# Antibody Fv designs against a DUF1922 domain-containing protein from a Thorarchaeota archaeon

Target sequence: MSETRGMIRVYRCSRCHNVGYSRVGEKSDDSMCSLCSATISHSPSAIYVETPEEAQQRMRAMVMRGEFDKPGVKRGLGVKRRVYNIVLSLVETNRGRPVTREQVMQECDDAKIANEKANNFLSQLEDEGLLISDEGLLTVAGGGTA

Starting Fv, numbered sequentially along each chain: VH: QVQLQQSRAELARPGASVKMSCKASGYTFTKYSMQWVKQRPGQALEWIGYIFPDDGSTKNNQKFKDKATLTADKSSSTAYMQLSSLTSDDSAVYYCARLGMGFDYWGQGTTLTVSS VL: DIVLTQSPAILSVTPGDSVSLSCRASQSVLFNLHWYQQRSHESPRLLITYVSYLRSGIPSRFSGNGSGTDFTLNINSVETEDFGMYFCQQLISSPPTFGGGTKLEIK

All structures and binding outcomes here are computed predictions, and none was tested experimentally.

## Candidate 1

VH D55Y + VL Y53F + VL S56E + VL I92T gave a predicted loss against the starting design. In that design, VH Asp55 formed a salt bridge with target Arg15, and VL Tyr53 lay against target Arg60, Val63, Met64 and Leu130. The substitutions removed the aspartate's charge and the tyrosine's hydroxyl, but the candidate could not be placed reliably, so the cause remained unclear.

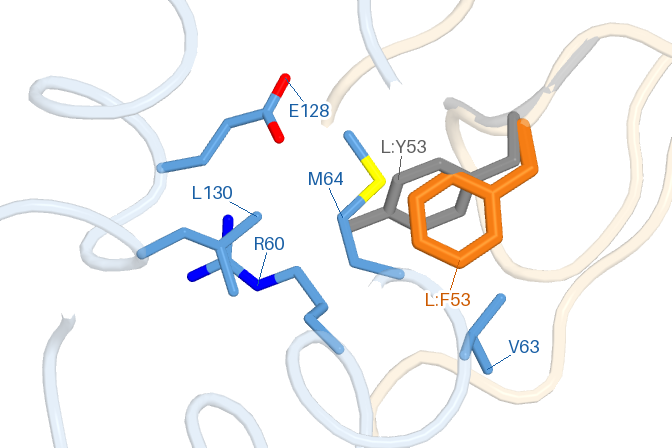
VL Y53F overlaid on the earlier pose, with the old side chain gray, the new one orange, and target residues including Arg60, Val63 and Met64 blue. Throughout, dashed lines are the polar contacts of just the one model drawn; some don't hold up in repeat predictions, and the text doesn't count them.

## Candidate 2

Predicted affinity fell with VH Y32A + VH F52W + VL L91F. Alanine removed the ring that had rested on target His17. Larger side chains replaced VH Phe52, beside target Arg15, Cys16 and Cys36, and VL Leu91, beside target Leu35. Lost packing or crowding could have been responsible, but no dependable pose emerged.

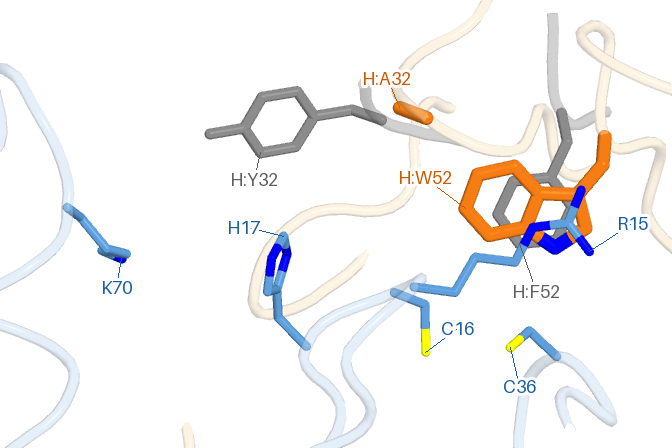
VH F52W + VH Y32A with target Arg15, Cys16, His17 and Cys36.

## Candidate 3

VH F52L + VL N32T + VL Y53D + VL I92R also brought a predicted loss, leaving the starting design in place. Two aromatic rings that packed against the target were removed, along with the VL Asn32 amide that hydrogen-bonded to the target Val19 backbone. Aspartate seemed a poor match for the largely nonpolar surface around target Val63 and Met64, although the binding geometry was too uncertain to confirm this.

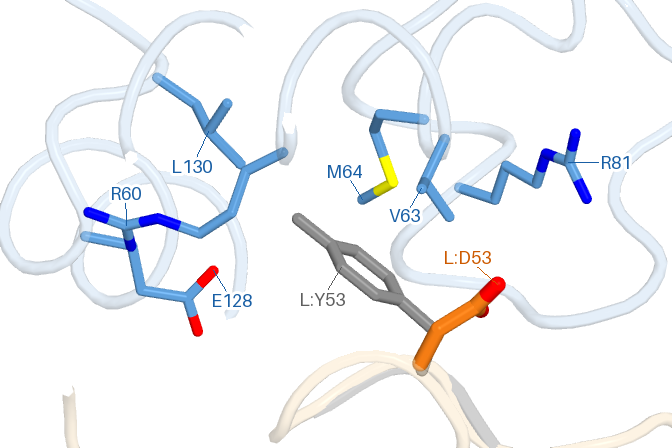
VL Y53D overlaid on the earlier pose, near target Arg60, Val63, Met64 and Leu130.

## Candidate 4

VH S33L produced a large predicted gain and became the working design. Serine at this CDR-H1 position had made no lasting contact, whereas leucine packed against target Cys16, probably covering nonpolar surface that serine could not reach.

The pose shifted, bringing VH Met101 onto target Phe68 and VL Phe31 onto target Val63. VH Phe52 left target Cys16, and VH Asp54 and Asp55 lost their salt bridges to target Arg15, so those charge pairs appeared dispensable in this pose.

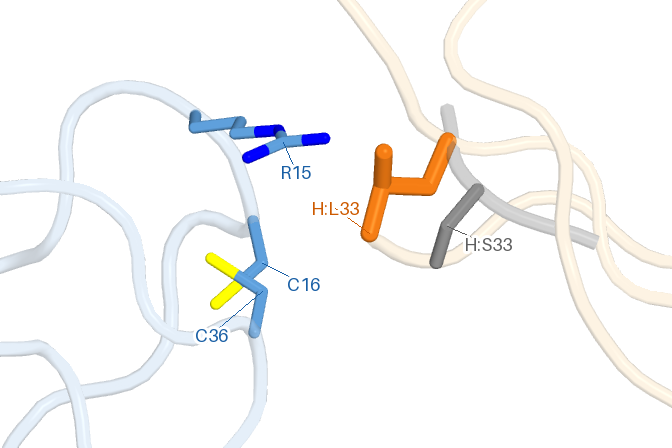
VH S33L with target Arg15, Cys16 and Cys36.

## Candidate 5

With VH F52V + VL Y50R + VL S52T + VL Y53I, predicted affinity fell sharply. VH Phe52 had contacted target Arg15, VL Tyr53 had covered target Val63 and Met64, and VL Tyr50 had touched Val63 while hydrogen-bonding to target Asn18 and Val19. Stripping these rings and adding a charge near the valines may have been too disruptive, but the model offered no trustworthy pose.

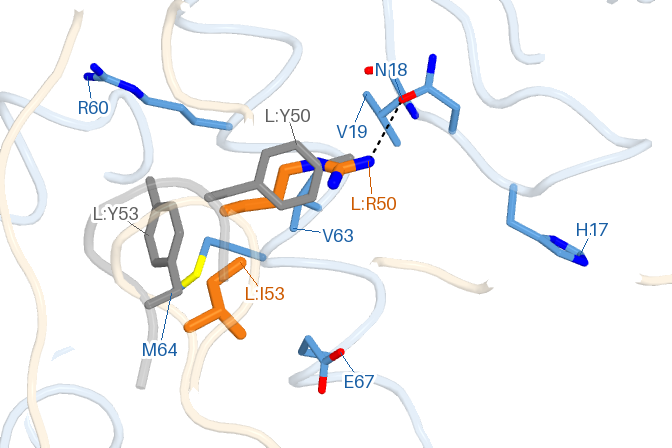
VL Y50R + VL Y53I with target Asn18, Val19, Val63 and Met64.

## Candidate 6

A large predicted loss followed VH Y50V + VH S57P + VL S52R + VL L54F. VH Val50 could not keep tyrosine's hydrogen bond to the target Cys36 backbone, and VH Pro57 replaced a hydrogen bond to target Arg15 with packing. VL Arg52 put a positive charge near target Arg60, a likely source of repulsion, while VL Phe54 stayed off the interface. The shifted pose gained VL contacts with target Val19 and Gln56 but lost those from CDR-H1 to target His17.

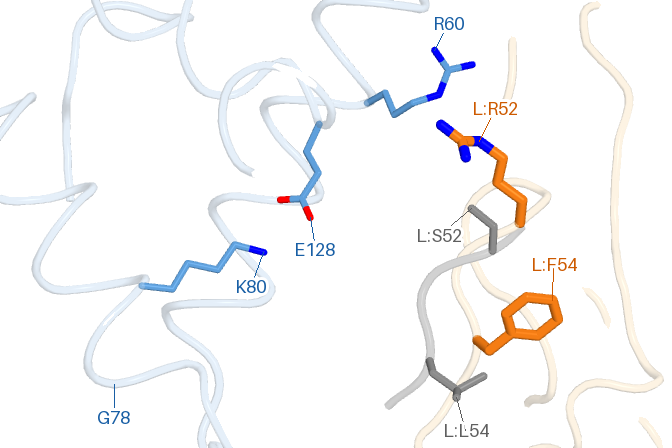
VL S52R + VL L54F with target Arg60, Lys80 and Glu128.

## Candidate 7

VH M101F + VL L54Q + VL S56Y + VL I92E left predicted affinity essentially unchanged and was not kept. Methionine in CDR-H3 had touched target Val63 and Phe68. In a shifted pose, phenylalanine reached target Arg12, Val19, Val63, Gly66 and Glu67, yet the broader contact brought no net benefit. VL Gln54 and Tyr56 made no stable contact. VL Glu92 preserved the hydrogen bond to target Ser34, which used the binder's backbone.

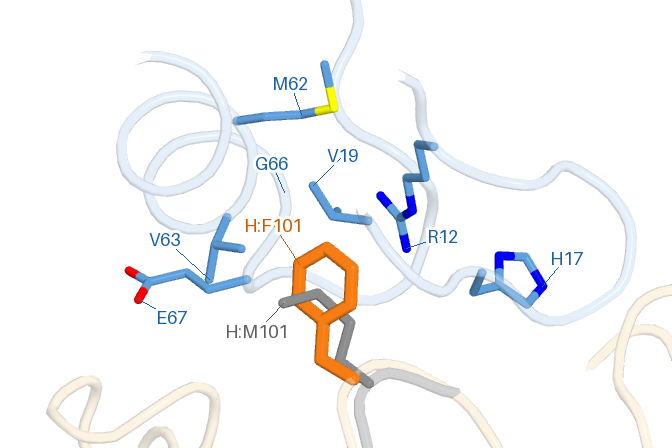
VH M101F with target Arg12, Val19, Val63, Gly66 and Glu67.

## Candidate 8

On its own, VH Y32H caused a predicted loss. Histidine packed against target His17 as tyrosine had, but the pose moved and VL Pro96 came away from target Leu35. The smaller ring may have supported the binder's orientation less well in this background, though the local contacts did not explain the result.

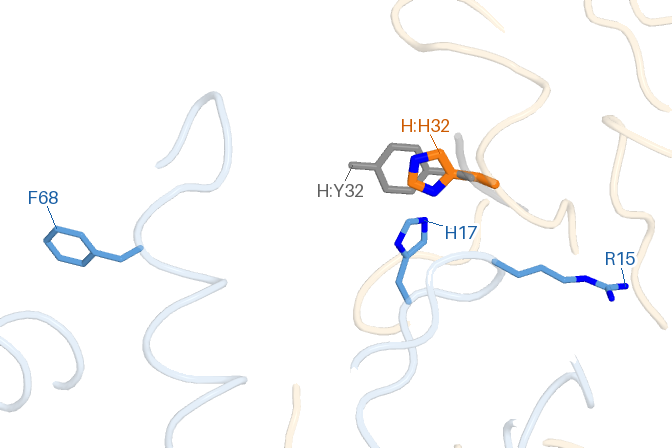
VH Y32H with target Arg15, His17 and Phe68.

## Candidate 9

VH Y32H + VL Y53L + VL L91V + VL S94A raised predicted affinity and became the working design. VL Ala94 formed a backbone-to-backbone hydrogen bond with target Ser34, which serine had only grazed. VL Val91 kept leucine's contacts with target Asn18 and Leu35, and VL Leu53 held target Met64 but released Val63. VH His32 only brushed target His17.

In the new pose, VL Asn32 bonded to the target Val19 backbone and VH Lys59 to target Ser37, while VH Lys31 and Ser57 lost their hydrogen bonds. Since VH Y32H alone had been unfavorable, the gain probably came from the VL substitutions or their interplay with it.

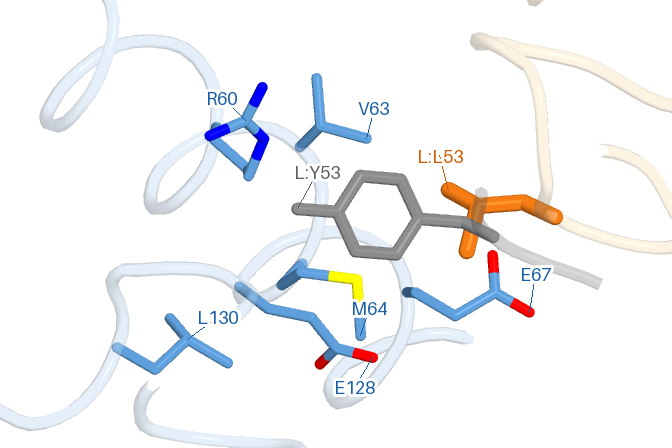
VL Y53L with target Val63, Met64 and Glu67.

## Candidate 10

VH Y50W + VH L99M + VL Y50F delivered a predicted gain and was carried forward as the working design. VH Trp50 packed against target Arg15 and Cys36, giving up tyrosine's hydrogen bonds to both. VL Phe50 likewise lost hydrogen bonds to target Asn18 and Val19 but stayed against Val19 and Val63. VH Met99 kept leucine's contact with target Cys16.

Elsewhere, VH His32 settled onto target His17 and VH Lys59 let go of target Ser37. Ring packing seemed to matter more than either hydroxyl, although no substitution was tested alone.

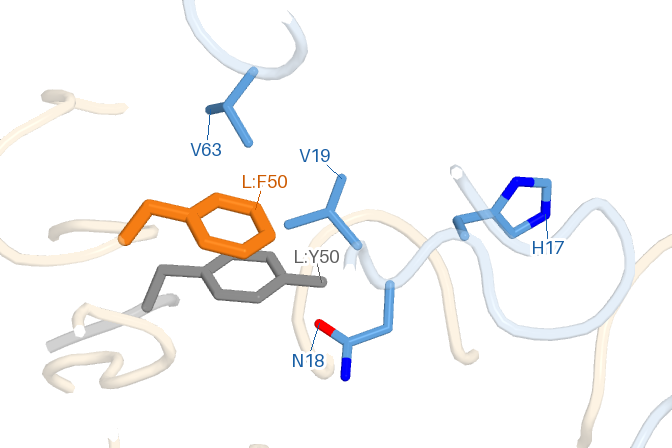
VL Y50F with target Asn18, Val19 and Val63.

## Candidate 11

Predicted affinity dropped for VH G100A + VL S52A + VL V91L + VL S93D. VL Ala52 lacked the hydroxyl that had hydrogen-bonded to target Lys80. VL Leu91 matched valine's contacts, and VH Ala100 and VL Asp93 remained peripheral. VH Lys31 regained its backbone bond to target His17, but VL Asn32 and Phe50 both lost contact with target Val19, which may have contributed to the decline.

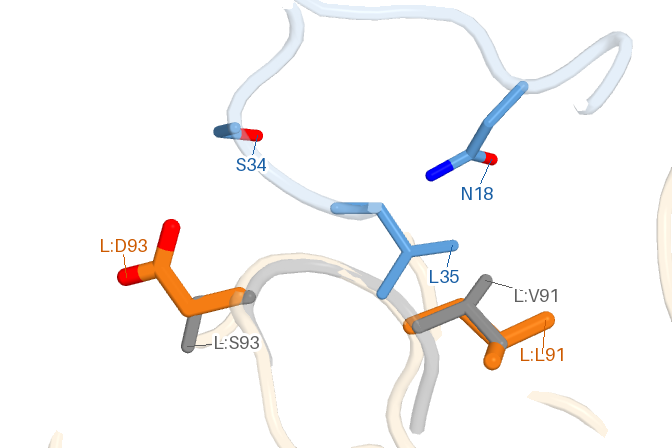
VL V91L + VL S93D with target Asn18, Ser34 and Leu35.

## Candidate 12

The outcome of VL F31L + VL A94L + VL P96L was a predicted loss. VL Phe31 had spanned target Val19, Met59, Arg60 and Val63, whereas leucine missed both valines, suggesting a poorer fit. In CDR-L3, both new leucines touched target Leu35. However, the pose shifted, the backbone bond from VL position 94 to target Ser34 disappeared, and VL Val91 lost its contact with Leu35.

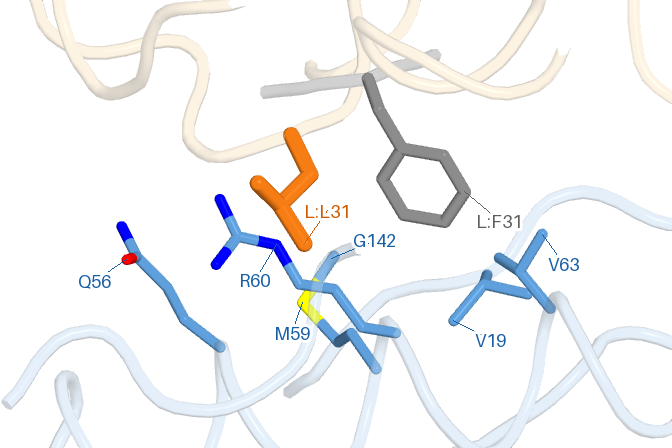
VL F31L with target Val19, Met59, Arg60 and Val63.

## Candidate 13

VH L33I + VH G100V + VL F31Y lowered predicted affinity. VL Tyr31 retained only target Arg60, perhaps because its hydroxyl suited the nonpolar patch poorly. VH Ile33 kept target Arg15 but exchanged Cys16 for Cys36. As the pose moved, VH His32 left target His17. New contacts, including VH Val100 against target His17 and Ile132 and a backbone bond from VH Met101 to target Cys16, did not compensate.

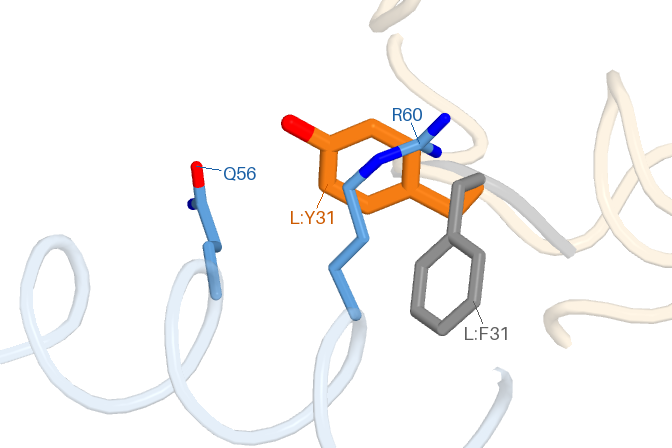
VL F31Y with target Gln56 and Arg60, showing the old binder overlaid on the new pose.

## Candidate 14

VL F31R + VL L53V + VL S93R led to a predicted loss. VL Arg31 abandoned phenylalanine's nonpolar patch for target Gln56 and sat near the like-charged target Arg60. VL Val53 kept target Met64 and traded Glu67 for Val63, while VL Arg93 hardly engaged. The altered pose also brought VL Arg55 near target Lys70 and broke the hydrogen bonds from VL Asn32 to target Asn18 and VL Ala94 to target Ser34. Repulsion and lost packing were both plausible causes.

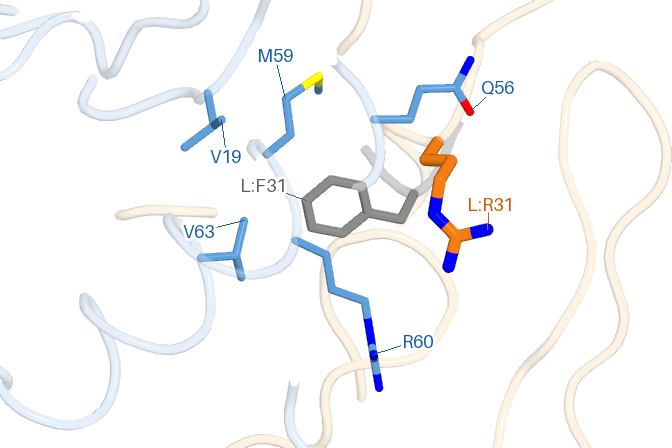
VL F31R with target Val19, Gln56, Met59, Arg60 and Val63.

## Candidate 15

Predicted affinity held about level with VH H32Y + VH G100N + VL S52W, and the working design was retained. VH Tyr32 packed on target His17 without histidine's hydrogen bond, while VH Asn100 made its own bond to that residue. VL Trp52 exchanged serine's bond to target Lys80 for packing on target Met64 and Leu130, and VH Leu33 moved from target Cys16 to Cys36. These trades apparently balanced out.

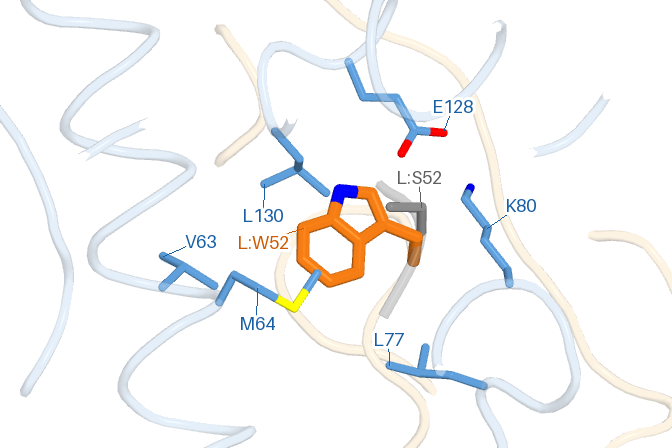
VL S52W with target Met64, Lys80 and Leu130.

## Final design and what the predictions favor

Candidate 10 was the best overall, with a confidently modelled interface and a large predicted gain over the start. It carried VH Y32H + VH S33L + VH Y50W + VH L99M + VL Y50F + VL Y53L + VL L91V + VL S94A.

Final sequence: VH: QVQLQQSRAELARPGASVKMSCKASGYTFTKHLMQWVKQRPGQALEWIGWIFPDDGSTKNNQKFKDKATLTADKSSSTAYMQLSSLTSDDSAVYYCARMGMGFDYWGQGTTLTVSS VL: DIVLTQSPAILSVTPGDSVSLSCRASQSVLFNLHWYQQRSHESPRLLITFVSLLRSGIPSRFSGNGSGTDFTLNINSVETEDFGMYFCQQVISAPPTFGGGTKLEIK

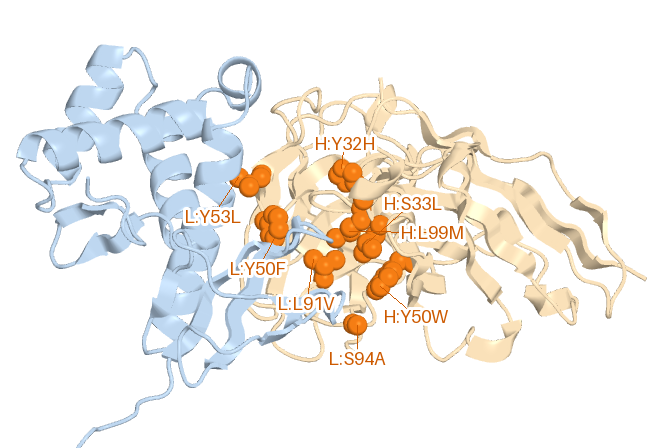
The final complex, with the target pale blue, the binder pale orange, and side chains that differ from the start as orange spheres.

The predictions favored nonpolar packing around target Arg15, Cys16 and Cys36. VH Leu33 was the only gain traced to a single substitution, and it was accompanied by aromatic rings at VH 50 and 52 and methionine at VH 99. Target His17 accepted histidine or tyrosine at VH 32, depending on the background.

Target Val19, Met59, Val63 and Met64 favored hydrophobic partners: phenylalanine at VL 31 and 50, and leucine at VL 53. Hydrogen bonds came from VL Asn32 to target Asn18 and Val19, and from the CDR-L3 backbone to target Asn18 and Ser34. VL Val91 and Pro96 covered target Leu35.

The changes to avoid were positive charge near target Arg60 and replacement of VL Phe31 or VH Phe52. Every candidate with one of these showed a predicted loss, although each also carried other substitutions.